The target is a thioesterase family protein from Saccharicrinis aurantiacus.

Target sequence: MKNSLKQGMSLSFKKMITDNLIASNQNLGDNLYATTPSLLLLMEQTCNILLNKHLPKEHTTITAEINIKHTKPIYIEETVTTSVHLKYIDDEKLFFDFVLLDDENDVIAIGAHERIIVNKNNLIAEPKAPKV

Starting minibinder sequence: KRSVYLELGENIFISIEDENEDTTEYNKELEKELKKIFGKDVKLEGSDGFNLTPYMSDDDDEQQKLIEKIAAEALEVIQQ

Structure prediction before any mutation:
């Protein structure tokens, strides 16, 4: 198994919210708040950046679990720092802790995230050829 | 523990940080790796990190590749 993932790897990724999913949800009438899907996208993007080039070529990850608790609202055009920590590796399972912080370093969300390493070939089903 | 800090906004910024330890040696090693990618004009500045804004792309796909590449280099430096 040729991967360079190690327990304890962590990455913080700071980004201003400019393209979030609430722009497509005009029925809310108030698009000041970043939505849960937008924050989860940032968290998953941060994990993807950490994992990139640390997996074998034939492998990728799929999401198995996301647990998130929102503790403070965050607004469009505010900056979010997403910190992810690869807490534990158990064979093909990757366990992350994560926290999202605003510009004042207040926690806006916290949680846990599980990824499963999978072989890309196992994600592609081939039709069985008829026998002659 | 040592971690990679990456910022993407008006600027693109990367550093290696540690709450309790001096990260100067790690950032000097990162400087060497970044110079291989971007050339000798890359230099340590600010809060022990690198402002890579001149290399920022308006193309979302190229920008994503850039941040993945620099994060991978910094994560590799930490893992020595």
């Amino acid at each position: 198994m040729k991967n360079s993932l190690k327990q304890g790897m962590s990455l913080s990724f700071k980004k201003m919210i400019t393209d979030n999913l609430i722009a497509s949800n005009q029925n809310l009438g108030d698009n000041l708040y970043a939505t849960t899907p937008s924050l989860l996208l940032l968290m998953e993007q941060t994990c993807n950046i950490l994992l990139n080039k640390h997996l074998p070529k034939e492998h990728t990850t799929i999401t198995a679990e996301i647990n998130i608790k929102h503790t403070k609202p965050i607004y469009i055009e505010e900056t979010v720092t997403t910190s992810v920590h690869l807490k534990y590796i158990d064979d093909e399972k990757l366990f992350f802790d994560f926290v999202l912080l605003d510009d004042e370093n207040d926690v806006i969300a916290i949680g846990a995230h599980e990824r499963i390493i999978v072989n890309k070939n196992n994600l592609i089903a081939e039709p069985k050829a008829p026998k002659v | 523990k040592r971690s990679v800090y990456l910022e993407l906004g008006e600027n693109i910024f990367i550093s290696i940080e540690d709450e309790n330890e001096d990260t100067t040696e790690y950032n000097k090693e990162l400087e060497k790796e970044l110079k291989k990618i971007f050339g000798k004009d890359v230099k340590l500045e600010g809060s022990d990190g690198f402002n890579l804004t001149p290399y920022m792309s308006d193309d979302d796909d190229e920008q994503q590749k850039l941040i993945e590449k620099i994060a991978a280099e910094a994560l590799e430096v930490i893992q020595q």

Every binding verdict here rests on computed assessments of predicted structures, with nothing measured.

Does making the binder replacements Glu7Val and Ala72Ser weaken or strengthen binding?

Prediction: It weakens greatly, so the starting binder remains the best design so far. Glu7, on its first strand, lies against target Lys14, and Ala72, on its second helix, meets target Lys53. The variant cannot be placed reliably, perhaps partly because a favorable charge pairing is gone.

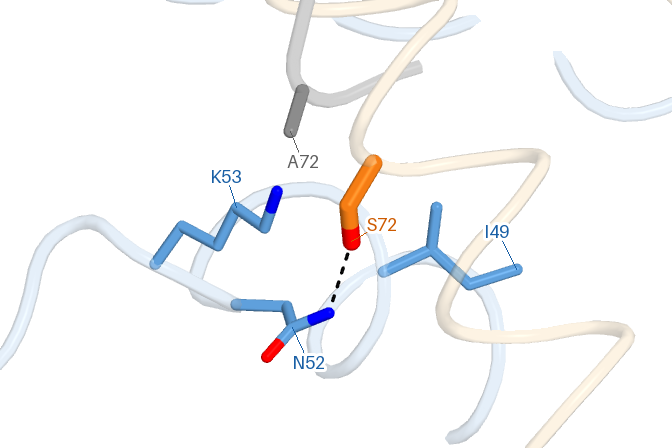
Ala72Ser near target Ile49, Asn52 and Lys53, with the old side chain gray, the new one orange and target residues blue. In every panel, a dashed line is a polar contact in that particular model; the description keeps to bonds found in a majority of the models.

What verdict describes the effect of Leu6Ser with Ala72Ile?

Prediction: Decline, a steep one. Binder Leu6 forms backbone hydrogen bonds with target Ser12 and Lys14 and rests against Phe13. Serine offers less nonpolar surface, while isoleucine may crowd target Lys53. No dependable arrangement emerges.

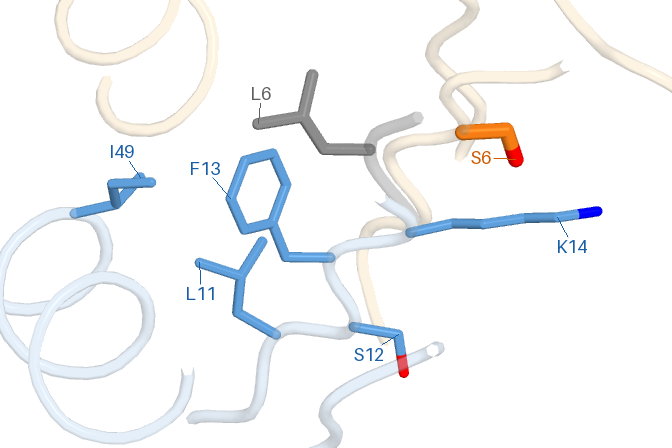
Leu6Ser, overlaid on the earlier pose, near target Ser12, Phe13 and Lys14.

Are Leu6Phe and Glu68Asp expected to increase affinity?

Prediction: No; a large decrease is expected. Binder Phe6 keeps leucine's contacts, and Asp68 on the helix still meets target Asn52, adding a hydrogen bond. However, binder Gln64 loses its hydrogen bond to target Gln45. These modest shifts hardly explain the size of the drop.

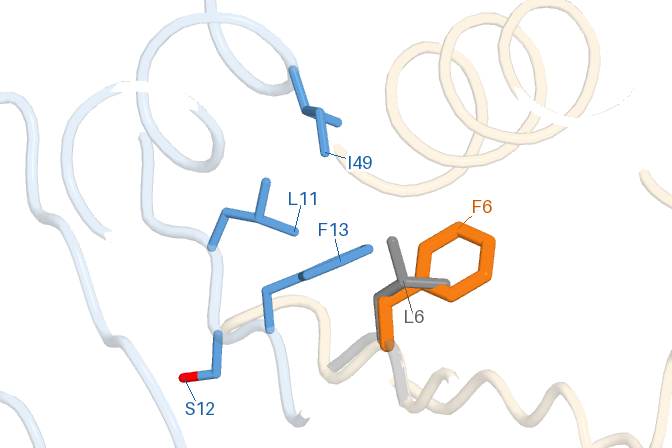
Leu6Phe beside target Leu11, Ser12, Phe13 and Ile49.

Do Asp22Ser and Ala74Gly weaken or strengthen binding?

Prediction: They weaken it sharply. Neither the binder's loop residue Asp22 nor its helical Ala74 has a steady target contact, yet the docking becomes uncertain. Flexible glycine might destabilize the helix.

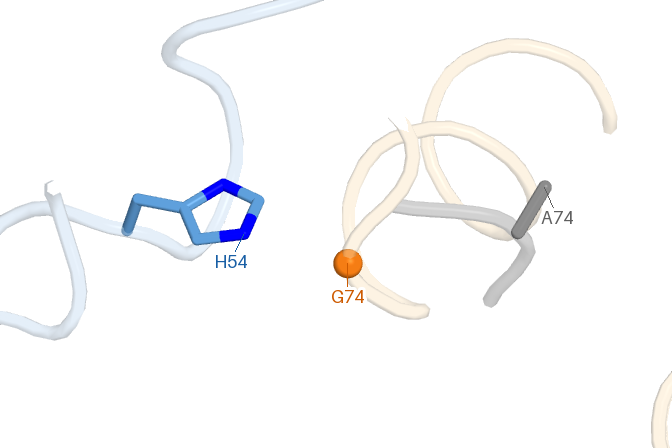
Ala74Gly, overlaid on the earlier pose, with target His54.

What follows from Glu7Arg and Gln64Ser?

Prediction: Decline, by a wide margin. Arginine puts a positive charge near target Lys14, and serine may be too short for the hydrogen bond to target Gln45. Either could explain why the binder finds no clear placement.

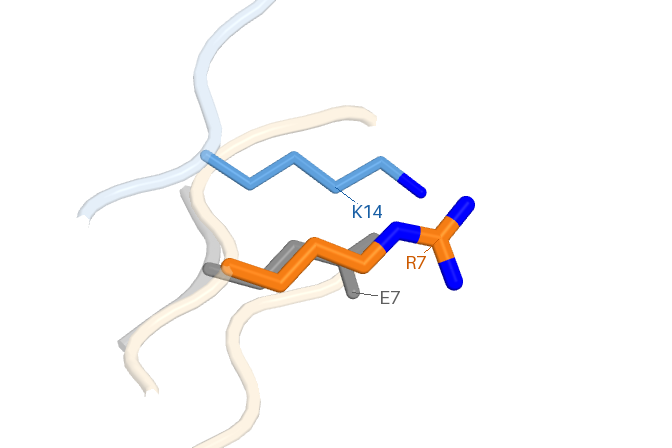
Glu7Arg, overlaid on the earlier pose, beside target Lys14.

Should Glu7Gln and Gln79Asp raise affinity?

Prediction: No; a large fall is expected. Glutamine removes the negative charge beside target Lys14, while aspartate adds one where the binder's helix touched nonpolar target Met9. The resulting complex is too uncertain to show new contacts.

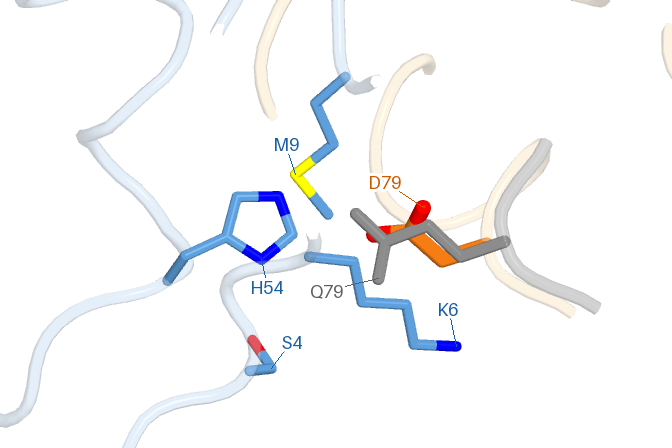
Gln79Asp among target Ser4, Lys6, Met9 and His54.

Is binding weaker or stronger with Val4Thr and Leu6Asp?

Prediction: Far weaker. Binder Val4 hydrogen-bonds to the backbone of target Ser10 and Ser12 and leans on Leu11, much as binder Leu6 leans on target Phe13. Polar side chains probably suit this greasy patch poorly, and no reliable fit remains.

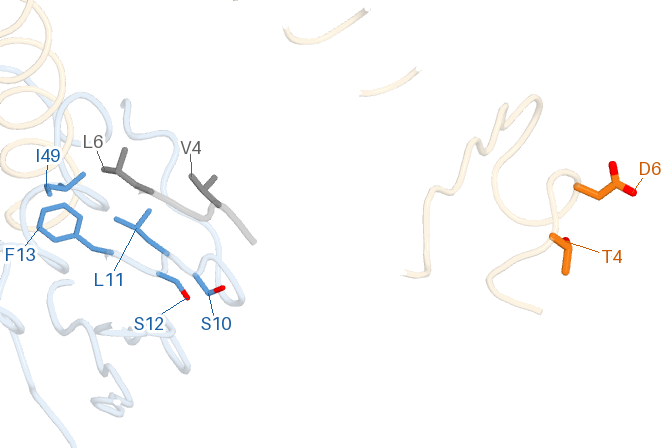
Val4Thr and Leu6Asp, overlaid on the earlier pose, near target Leu11 and Phe13.

Which word sums up binding after Glu68Asp and Ala72Val?

Prediction: Decline, a severe one. This round shortens the side chain facing target Asn52 and enlarges the one facing Lys53, leaving the binder's position unresolved. Both new residues also favor helices less than those they replace, which may contribute.

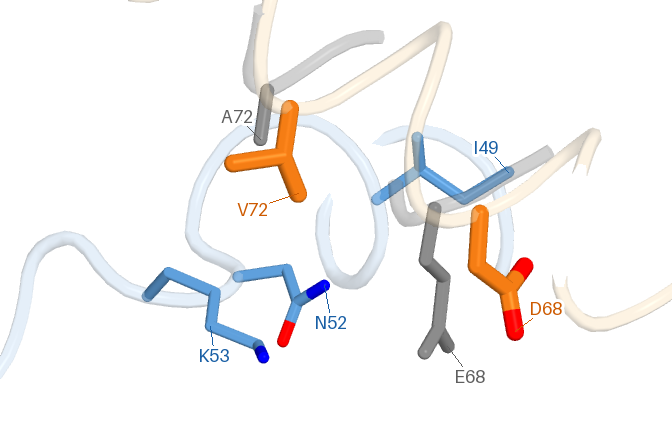
Glu68Asp and Ala72Val opposite target Ile49, Asn52 and Lys53.

Would Leu6His and Glu7Ile be expected to increase affinity?

Prediction: No; it should drop greatly. Histidine brings polarity beside target Phe13, and isoleucine removes the charge near target Lys14. Either may unsettle the strand pairing, though the model offers no trustworthy contacts to check.

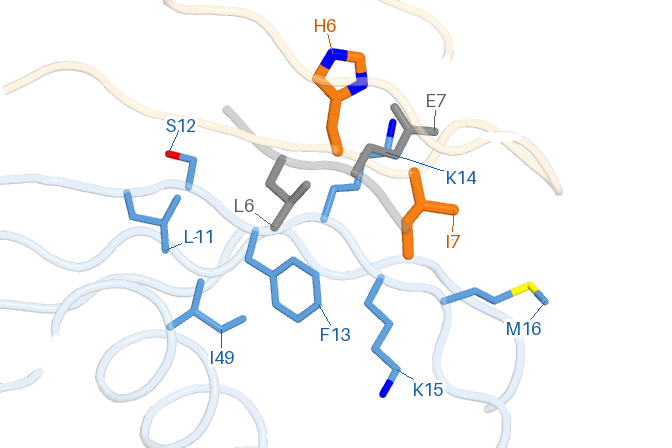
Leu6His and Glu7Ile, overlaid on the earlier pose, near target Phe13 and Lys14.

Do Glu7Asp and Ala71Met weaken or strengthen binding?

Prediction: They weaken it greatly. Aspartate keeps the charge but has less reach toward target Lys14. The binder's helical Ala71 only grazes target Ile49, yet there may be no room for methionine. The variant has no well-defined placement.

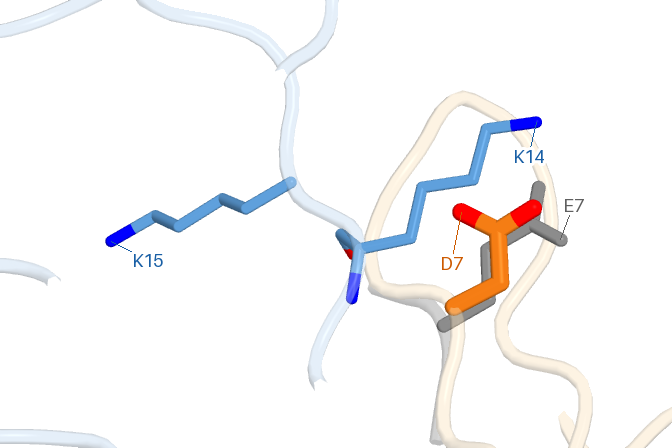
Glu7Asp, overlaid on the earlier pose, with target Lys14 and Lys15.

What verdict fits the effect of Glu7Asn and Leu8Asn?

Prediction: Decline, and a large one. Binder Leu8 sits against target Phe13 and shares a backbone hydrogen bond with Lys14. The two asparagines give up both nonpolar surface and negative charge, plausibly explaining why no convincing complex forms.

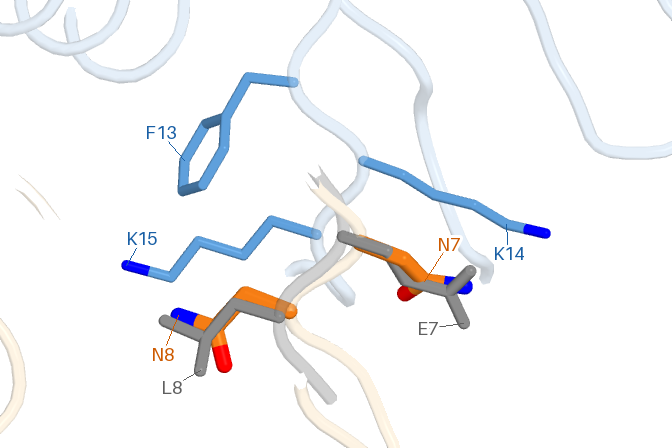
Glu7Asn and Leu8Asn beside target Phe13, Lys14 and Lys15.

Are Lys40Asp and Leu75Phe expected to increase affinity?

Prediction: Yes, an increase is expected, and both replacements enter the best design so far. On the binder's helix, Leu75 meets target Met9, Leu50 and His54. Phe75 keeps these and reaches target Ser10 and Leu11, while binder Leu6 gains contact with target Ile49. The larger ring may fill this mostly nonpolar site better. Loop position 40 has no lasting target contact before or after, but this round does not separate the two replacements.

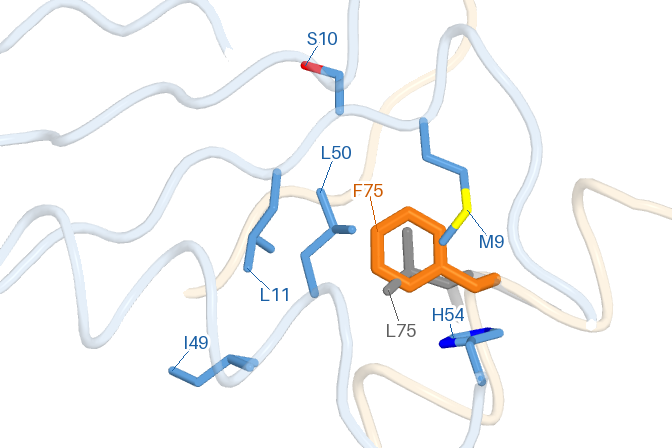
Leu75Phe among target Met9, Ser10, Leu11, Leu50 and His54.

Does adding Ile67Met and Lys69Glu weaken or strengthen binding?

Prediction: It strengthens, and both are carried forward. Binder Met67 touches target Phe13 and Ile49 as isoleucine did, and position 69 still only brushes target Lys53, so the contacts do not explain the gain. Flexible methionine may fit more snugly, or glutamate may suit the nearby positive charge.

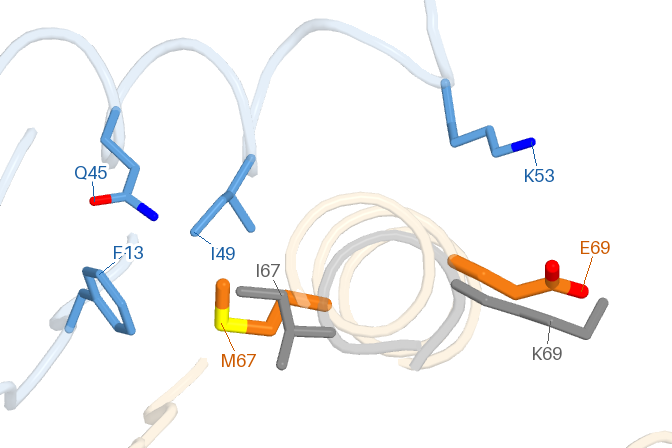
Ile67Met and Lys69Glu with target Phe13, Gln45, Ile49 and Lys53.

What effect do Lys1Gly and Asp22Ser have on binding?

Prediction: None, or nearly so, and neither is kept. Both binder loop positions lack steady target contacts before and after. Tolerance of Asp22Ser here suggests that Ala74Gly drove the earlier loss, although the surrounding design differs.

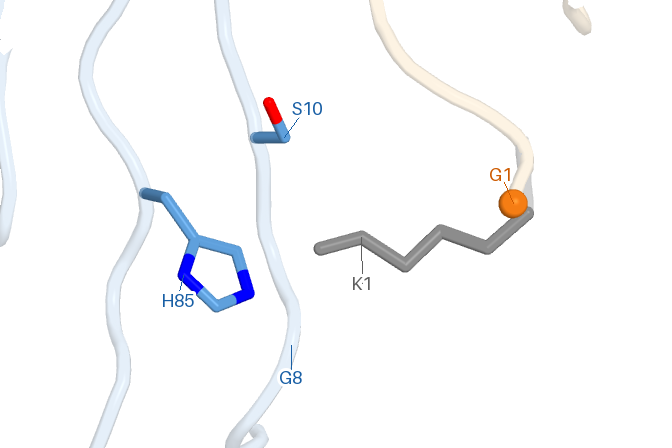
Lys1Gly near target Gly8, Ser10 and His85.

Should Met67Tyr and Glu73Leu raise affinity?

Prediction: No; a decrease is expected. Binder Tyr67 still meets target Phe13 and Ile49, helix position 73 stays out of steady contact, and binder Leu6 even gains target Leu11. The rigid ring might fit less well, but the contacts leave the cause open.

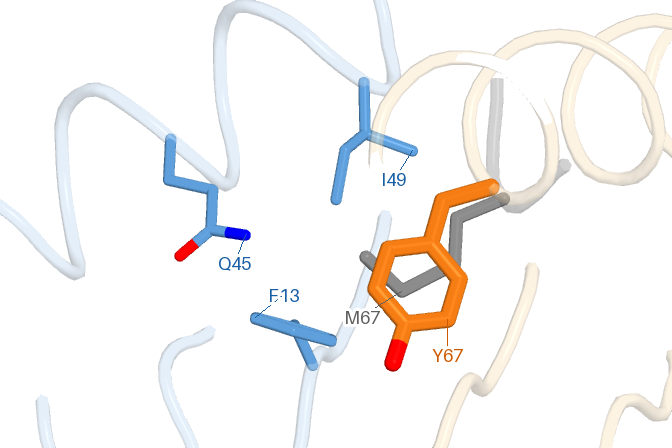
Met67Tyr beside target Phe13, Gln45 and Ile49.

Do Lys1Gln and Glu73Ile weaken or strengthen binding?

Prediction: Neither; it is about steady, and the best design so far stands. Binder Gln1 gains only a faint touch on target Gly8, and Ile73, like glutamate, has no consistent target partner.

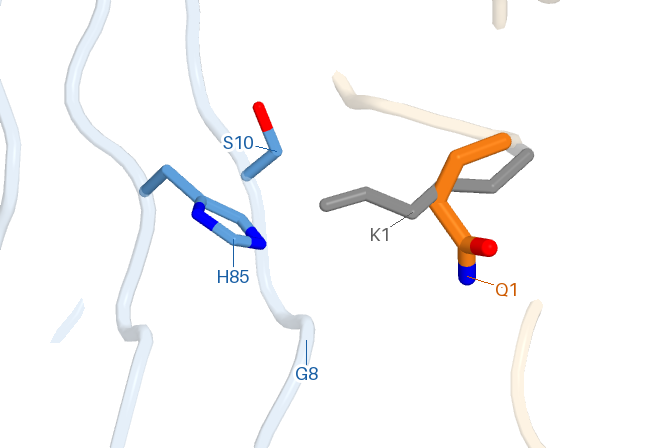
Lys1Gln near target Gly8, Ser10 and His85.

Which word describes binding after Val4Ser and Tyr5Phe?

Prediction: Decline, a sharp one. Serine removes nonpolar bulk facing target Leu11, and phenylalanine drops the hydroxyl from the residue lying against target Lys14. The binder no longer settles in a clear position, consistent with the earlier loss when position 4 turned polar.

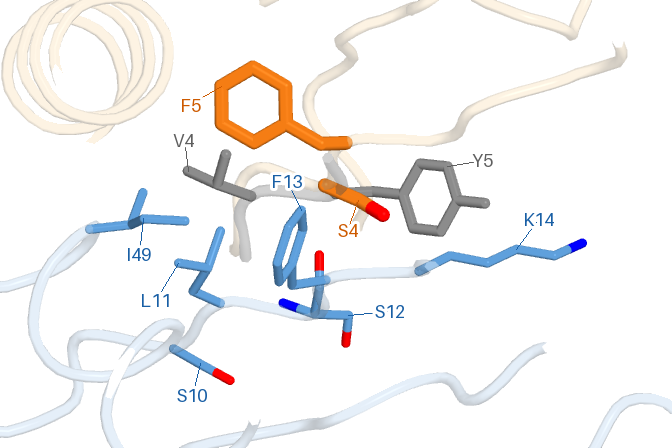
Val4Ser and Tyr5Phe, overlaid on the earlier pose, near target Leu11 and Lys14.

Are Lys1Ala and Glu69Pro expected to increase affinity?

Prediction: No; a large decrease is expected. Binder Lys1 has no steady contact and Glu69 merely skims target Lys53, yet the fit becomes unreliable. Proline lacks the backbone hydrogen that helical bonding needs, so it may distort the binding helix.

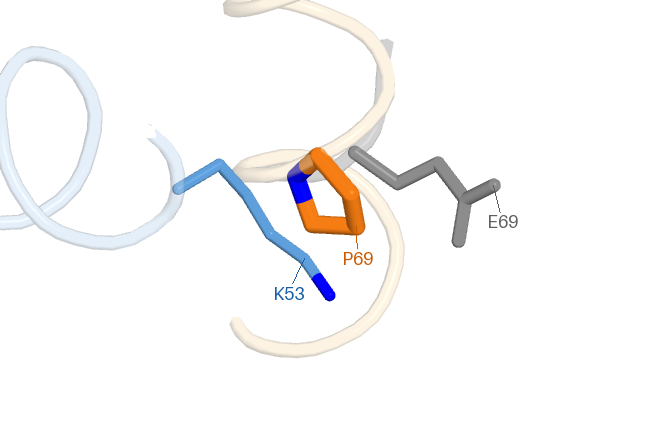
Glu69Pro, overlaid on the earlier pose, beside target Lys53.

Is binding weaker or stronger with Lys1Tyr and Ala71Gly?

Prediction: Much weaker. Glycine removes the binder's methyl group near target Ile49 and may loosen the helix, and the docking is left in doubt. Position 1 has tolerated other replacements, though tyrosine there cannot be excluded as a cause.

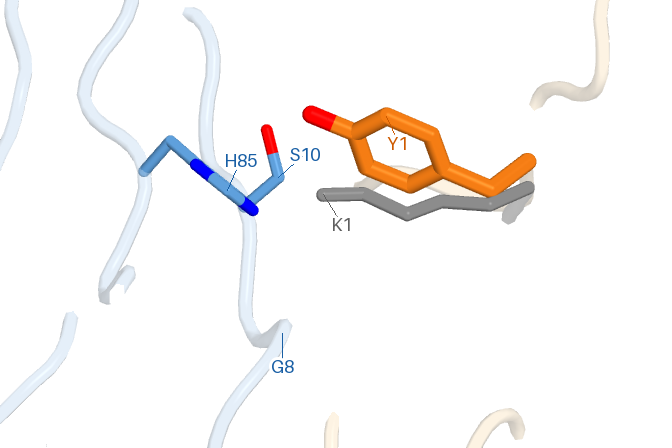
Lys1Tyr, overlaid on the earlier pose, near target Gly8, Ser10 and His85.

The best design overall carries Lys40Asp, Ile67Met, Lys69Glu and Leu75Phe. Its interface is modelled with confidence, and it is predicted to bind far better than the start.

Final sequence: KRSVYLELGENIFISIEDENEDTTEYNKELEKELKKIFGDDVKLEGSDGFNLTPYMSDDDDEQQKLMEEIAAEAFEVIQQ

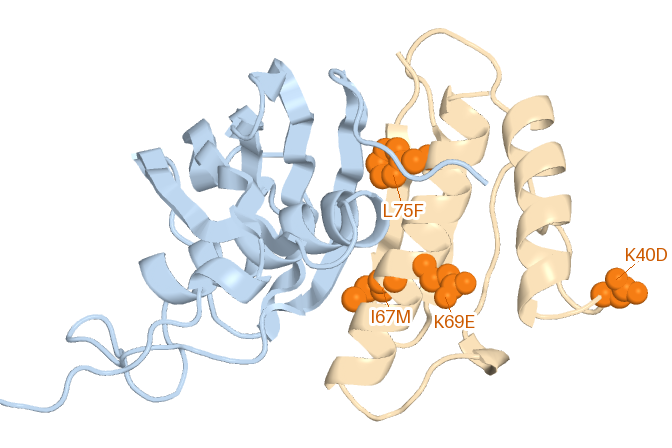
The whole final complex, with the target pale blue, the binder pale orange and side chains that differ from the start as orange spheres.

The predictions favor a binder that pairs a strand with the target's backbone at Ser10, Ser12 and Lys14. That strand presents nonpolar Val4, Leu6 and Leu8 to target Leu11, Phe13 and Ile49, and sets Tyr5 and Glu7 against target Lys14. Every variant that replaces binder Glu7 fares far worse, even with aspartate.

On the binder's helix, the favored pattern is polar Gln64 and Glu68 hydrogen-bonding to target Gln45 and Asn52, flexible Met67 against target Phe13 and Ile49, small alanines at 71 and 72, and aromatic Phe75 against target Met9, Leu50 and His54. Binder Glu69 places a negative charge near target Lys53.

The predictions argue against polar side chains at binder positions 4, 6 and 8, rings at 6 and 67, shorter side chains at 64 and 68, and glycine or proline within the helix. Because the replacements all come in pairs, each preference at a single position remains an inference.